# Reading the interface between a minibinder and a superinfection immunity protein

The starting design is a 68-residue minibinder with two helices, set against a superinfection immunity protein from a Verrucomicrobiaceae bacterium.

Target sequence: MTPKQAVRWEKHRDDGKEWYVLLWGIFAYGVPMVAFWTLYFRYTAPEMGLPRAILTNMAIHLTCGFFLGILMWGSGERKYLKYRAGLKKADARQTTTSES

Starting design: QPPLNGKQKPAILFNIHFATSFLKGVVRYDIREAAADAGADEDEVEEAEEEGEEAVEELAEYLAAITL

The binder's opening loop lies by the target's Glu47 and Arg52. Its first helix runs along a largely hydrophobic surface, from target Trp37 and Phe41 to Leu71, then meets Arg78, Lys79 and Lys82 with acidic side chains. Its second helix rests on target Thr56, Ile60, Thr63 and Phe67.

All structures and outcomes here come from a structural model, so they are plausible predictions that no experiment has checked. Each trial alters the best design so far and is compared with it.

## Trial 1

Does the binder's first residue matter? The change p.Gln1Ser shortens a loop residue that only grazes target Arg52.

Result: The design ranks better, and the change is kept. Serine grazes Arg52 too, so the contacts do not explain the gain.

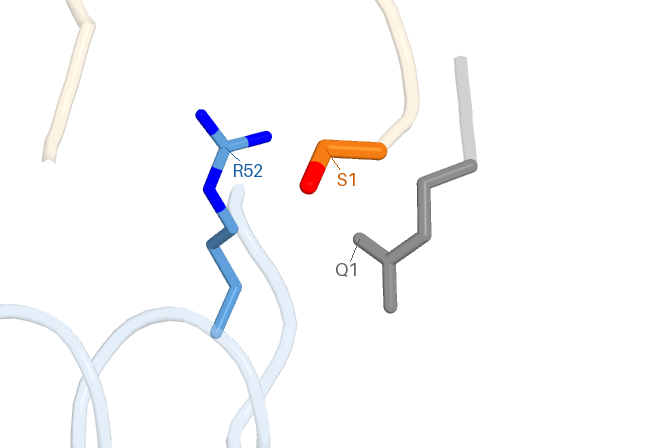
The change p.Gln1Ser beside target Arg52, with the old side chain gray, the new one orange and target residues blue. These views use one predicted model apiece and draw its polar contacts as dashes; some don't hold up in repeat predictions, and the text doesn't count them.

## Trial 2

What happens when an amide in the first helix becomes an acid? The change p.Asn15Asp replaces a residue that lies against target Trp37, Phe41, Ile60 and His61 and hydrogen-bonds to Asn57 and His61.

Result: The variant is far less likely to bind, by the model, and is dropped. No reliable pose emerges. Burying a charge may cost too much in this version of the binder.

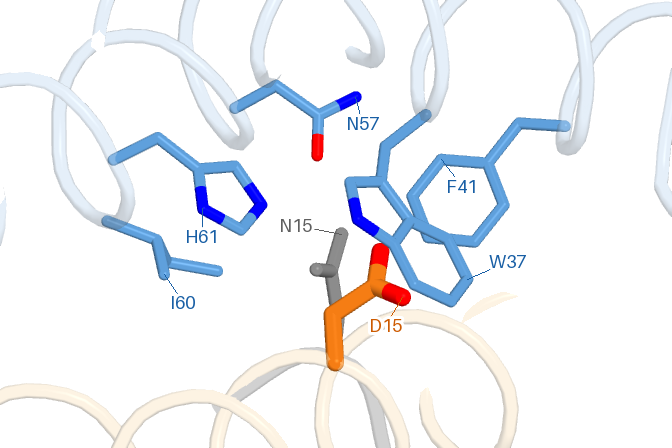
The change p.Asn15Asp, overlaid on the earlier pose, with target Trp37, Phe41, Asn57, Ile60 and His61.

## Trial 3

How do two smaller side chains fare together? In the loop, p.Asn5Ser replaces a hydrogen-bond partner of target Glu47. In the first helix, p.Val27Ala trims a residue resting on target Leu71.

Result: The modelled interaction gets stronger, and both changes carry forward. Ser5 keeps the hydrogen bond, while Ala27 only brushes Leu71. Alanine generally suits helices better than valine, but neither change can take the credit alone.

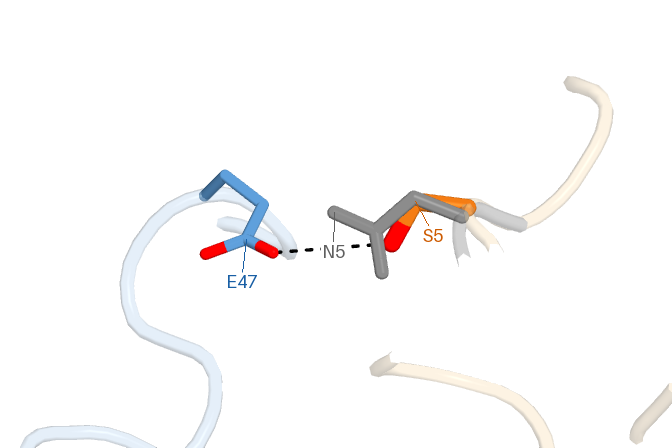
The change p.Asn5Ser beside target Glu47.

## Trial 4

What do hydroxyl groups do in the middle of the interface? The change p.Ala19Ser alters the first helix where it meets target Cys64, and p.Leu63Tyr alters the second where it meets Ile60 and Thr63.

Result: The pair scores far below the best design so far and is discarded. The model cannot place the binder with confidence. A buried hydroxyl, a crowded ring or both could be responsible.

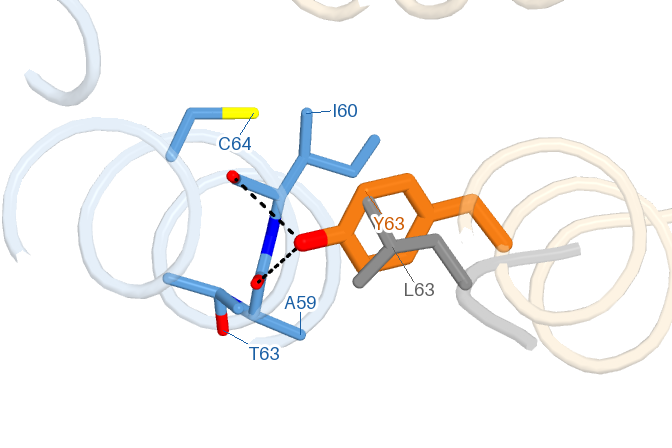
The change p.Leu63Tyr with target Ala59, Ile60, Thr63 and Cys64.

## Trial 5

What comes of removing a charge and adding a ring in the first helix? The change p.Lys7Gln replaces a residue that skims target Glu47, while p.Leu23Phe enlarges one seated on Phe67 and Leu68.

Result: This variant ranks worse and is set aside. Gln7 still skims Glu47, and Phe23 reaches target Leu71 as well. Binder Thr67 gains target Ile60, but binder Phe22 loses target Leu68. The ring may disturb its neighbor, though the two changes are not separated.

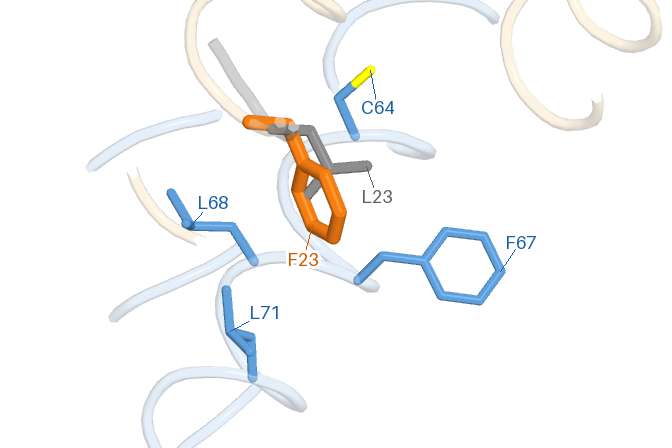
The change p.Leu23Phe with target Cys64, Phe67, Leu68 and Leu71.

## Trial 6

What does alanine do near the start of the first helix? The change p.Gln8Ala shortens a side chain that presses against target Glu47 and Met48.

Result: The change is expected to help, and it stays. Ala8 only lightly touches target Ala45, Glu47 and Met48, but binder Phe14 now meets Tyr40 and Asn15 rests against His61. Less bulk may let the helix settle more closely.

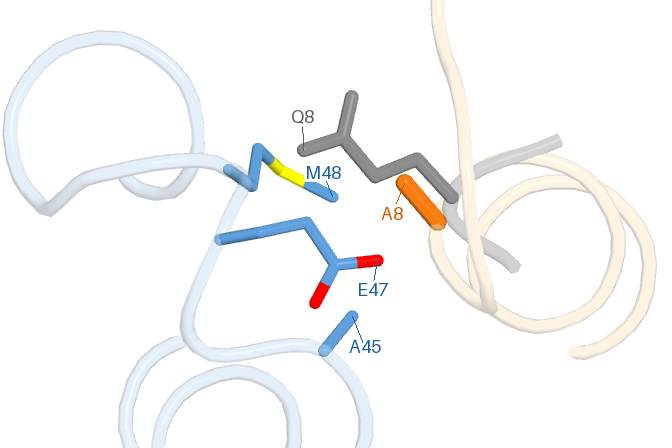
The change p.Gln8Ala with target Ala45, Glu47 and Met48.

## Trial 7

What about a position away from the interface? The change p.Glu47Ala affects the binder's own Glu47, in the second helix, which has no lasting contact with the target.

Result: The ranking is essentially unchanged, so glutamate stays. Alanine makes no lasting contact either, which probably explains the indifference.

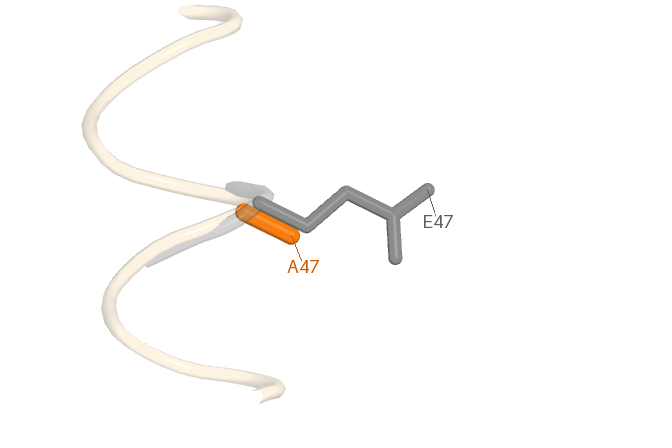
The change p.Glu47Ala, with no target residue near enough to draw.

## Trial 8

How does a long, charged side chain sit midway along the first helix? The change p.Leu23Arg replaces the leucine lying on target Phe67 and Leu68.

Result: The modelled interaction gets far weaker, and leucine is retained. No convincing pose is found. This greasy patch probably offers nothing to offset a buried charge.

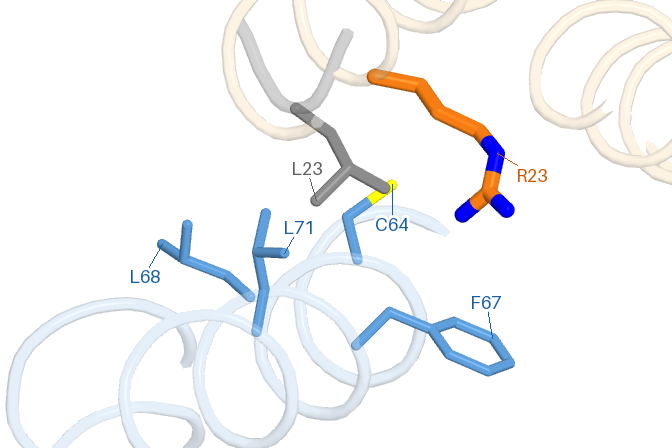
The change p.Leu23Arg, overlaid on the earlier pose, with target Cys64, Phe67, Leu68 and Leu71.

## Trial 9

What does p.Asn15Asp do now that the binder carries Ser5, Ala8 and Ala27? Asn15 still lies against target Trp37, Phe41, Ile60 and His61, hydrogen-bonding to Asn57 and His61.

Result: This time the variant scores above the best design so far and replaces it. Asp15 keeps its packing against Trp37, Phe41 and Ile60 and the bond to His61, but loses the bond to Asn57. Binder Leu68 gains a backbone hydrogen bond with target Arg52. The intervening changes may seat the helix so that aspartate fits, though the contacts do not settle why the outcome reverses.

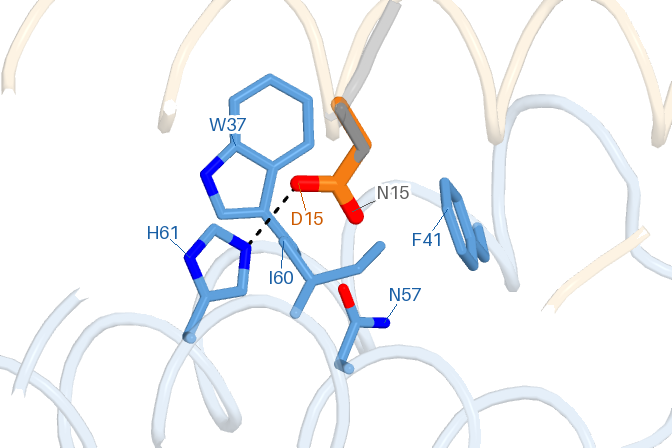
The change p.Asn15Asp with target Trp37, Phe41, Asn57, Ile60 and His61.

## Trial 10

What happens with aromatic rings at adjacent positions in the first helix? The change p.Ala11Phe enlarges a residue touching target Phe41, and p.Ile12Trp enlarges one touching Phe41, Met48 and Thr56.

Result: Together they are expected to hurt badly, and neither is kept. The binder has no dependable placement. Crowding is a likely cause, from either ring or both.

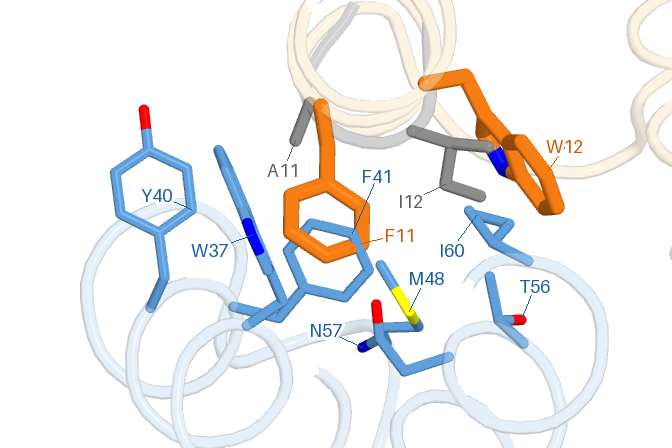
The changes p.Ala11Phe and p.Ile12Trp, overlaid on the earlier pose, with target Trp37, Phe41, Met48, Thr56 and nearby residues.

## Trial 11

Does the length of an acidic side chain matter? The change p.Glu33Asp shortens a first-helix residue that leans on target Arg78 and forms salt bridges with it and Lys79.

Result: The two designs score about level, and glutamate remains. Asp33 keeps only the bridge to Arg78, suggesting that the Lys79 pairing adds little.

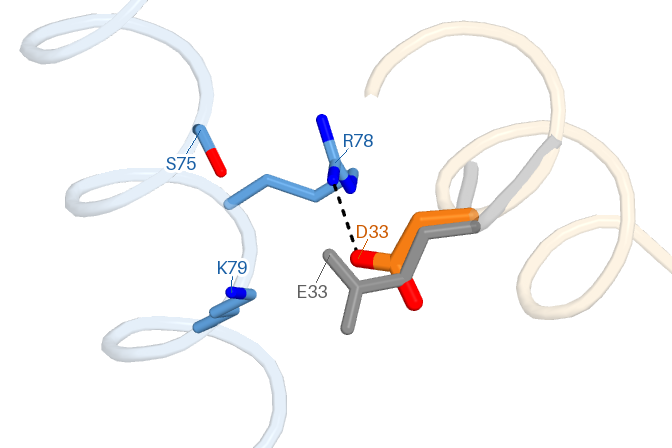
The change p.Glu33Asp with target Ser75, Arg78 and Lys79.

## Trial 12

And does the sign of the charge matter one turn further on? The change p.Asp37Arg replaces a residue that forms salt bridges with target Arg78 and Lys82 and lies against the latter.

Result: By the model, binding becomes far less likely, so aspartate stays. The pose is too uncertain to read, but arginine presumably turns attraction into repulsion.

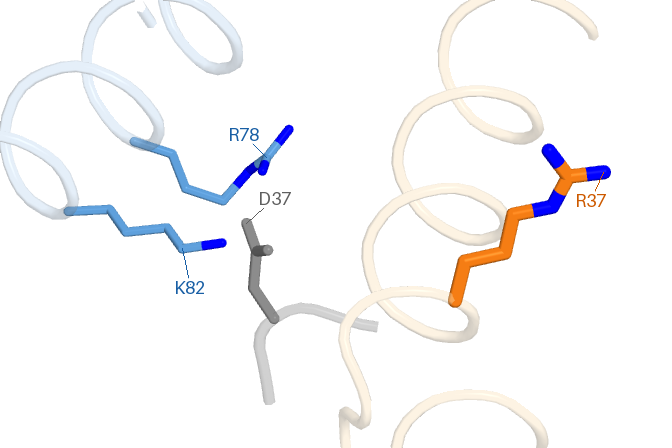
The change p.Asp37Arg, overlaid on the earlier pose, with target Arg78 and Lys82.

## Trial 13

How does proline fare early in the first helix? The change p.Ala11Pro replaces the alanine against target Phe41.

Result: The design ranks far worse and is dropped. It yields no trustworthy pose. Proline lacks the backbone hydrogen that a helix uses for bonding, so it may distort this stretch.

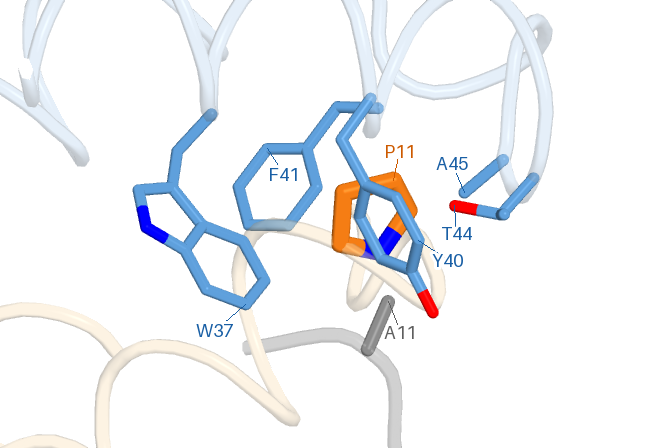
The change p.Ala11Pro, overlaid on the earlier pose, with target Trp37, Tyr40, Phe41, Thr44 and Ala45.

## Trial 14

What does tyrosine do at two hydrophobic positions? The change p.Leu4Tyr replaces a loop residue lying on target Arg52, and p.Phe22Tyr adds a hydroxyl to a first-helix ring touching Tyr29 and Leu68.

Result: The modelled interaction weakens sharply, and both changes are discarded. With the binder's position unresolved, the cause could be extra bulk in the loop, an unpaired hydroxyl or both.

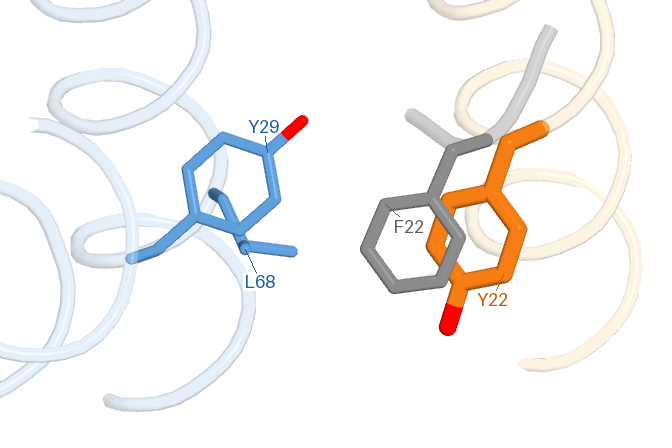
The change p.Phe22Tyr, overlaid on the earlier pose, with target Tyr29 and Leu68.

## Trial 15

What does the lysine early in the first helix contribute? The change p.Lys7Ala trims a residue in glancing contact with target Thr44, Ala45 and Glu47.

Result: The change is expected to make little difference and is not adopted. Ala7 shows a backbone hydrogen bond with Glu47. The lysine's charge seems dispensable, which points tentatively to Phe23 as the problem in trial 5.

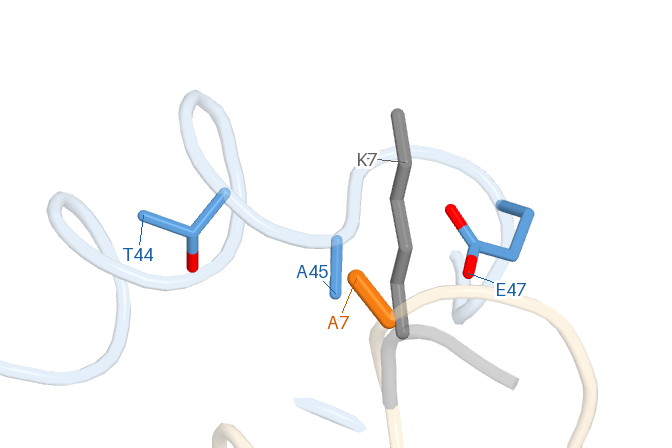
The change p.Lys7Ala with target Thr44, Ala45 and Glu47.

## Trial 16

What does a larger hydrophobic residue do opposite target Cys64? The change p.Ala19Leu replaces the first-helix alanine resting there.

Result: It scores far below the best design so far, and alanine is kept. Leu19 touches target Cys64, Phe67 and Leu68, but the binder sits in a different pose. The original arrangement probably lacks room for it.

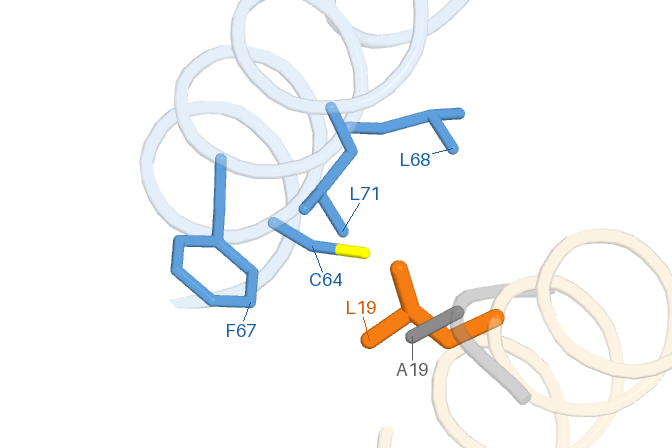
The change p.Ala19Leu, with the old binder overlaid on the new pose, near target Cys64, Phe67, Leu68 and Leu71.

## Trial 17

What if one helix loses a ring while the other gains one? The change p.Phe18Leu alters a contact with target Trp37, and p.Leu63Tyr again replaces the leucine on Ile60 and Thr63.

Result: The pair ranks far worse and is left behind. No pose can be assigned with confidence. Tyr63 is shared with trial 4, making it a suspect, but it is never tested alone.

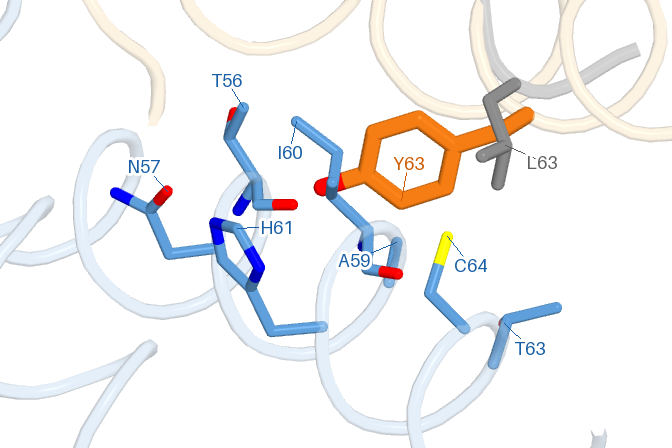
The change p.Leu63Tyr, overlaid on the earlier pose, with target Ile60, Thr63 and surrounding residues.

## Trial 18

Does binder position 15 need a polar side chain? The change p.Asp15Val replaces the aspartate that lies against target Trp37, Phe41 and Ile60 and hydrogen-bonds to His61.

Result: The modelled interaction is about as strong as before, and aspartate stays. Val15 loses the hydrogen bond, keeps the packing and adds target Tyr40. Hydrophobic contact may make up for the missing bond.

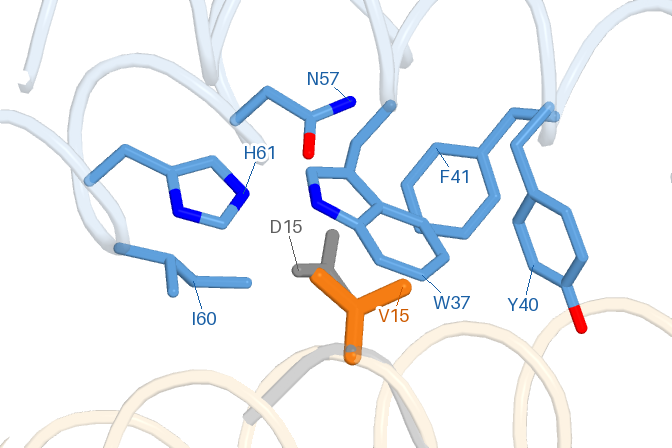
The change p.Asp15Val with target Trp37, Tyr40, Phe41, Asn57, Ile60 and His61.

## What this target wants

The best design overall comes from trial 9 and carries p.Gln1Ser, p.Asn5Ser, p.Gln8Ala, p.Asn15Asp and p.Val27Ala. It ranks far better than the start, with a confidently predicted interface.

Final design: SPPLSGKAKPAILFDIHFATSFLKGVARYDIREAAADAGADEDEVEEAEEEGEEAVEELAEYLAAITL

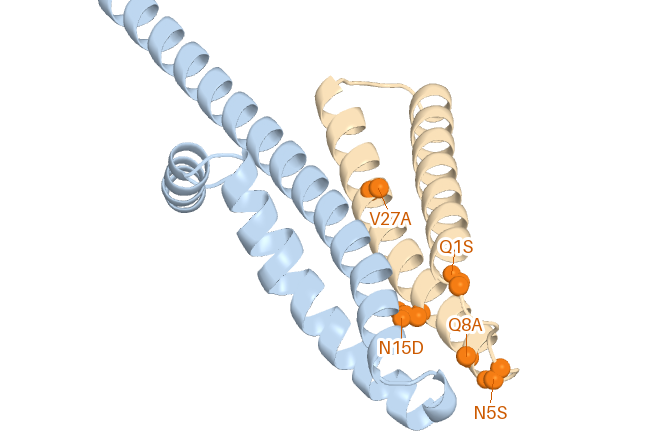
The final complex, with the target pale blue, the binder pale orange and side chains that differ from the start as orange spheres.

The predictions favor a closely fitted hydrophobic face. Binder Ala11 and Ala19 stay small against target Phe41 and Cys64, and Leu23 suits Phe67 and Leu68. Binder Ile12, Phe14, Ile16, Phe18, Phe22, Val26, Leu59 and Leu63 complete the face, although none is tested alone. Position 15 accepts a compact residue, either aspartate or valine, but aspartate's benefit depends on the rest of the binder.

At one end, the model favors small residues at binder positions 1 and 8, with Ser5 bonding to target Glu47 and both chain ends holding Arg52 through backbone hydrogen bonds. At the other, it favors acids facing the target's Arg78, Lys79 and Lys82: binder Asp30, either acid at 33, and Asp37.

The predictions argue against positive charge at binder positions 23 and 37, proline at 11 and extra bulk at 19. They also suggest caution with new aromatic rings at the interface, since every variant that adds one ranks worse, though always alongside another change.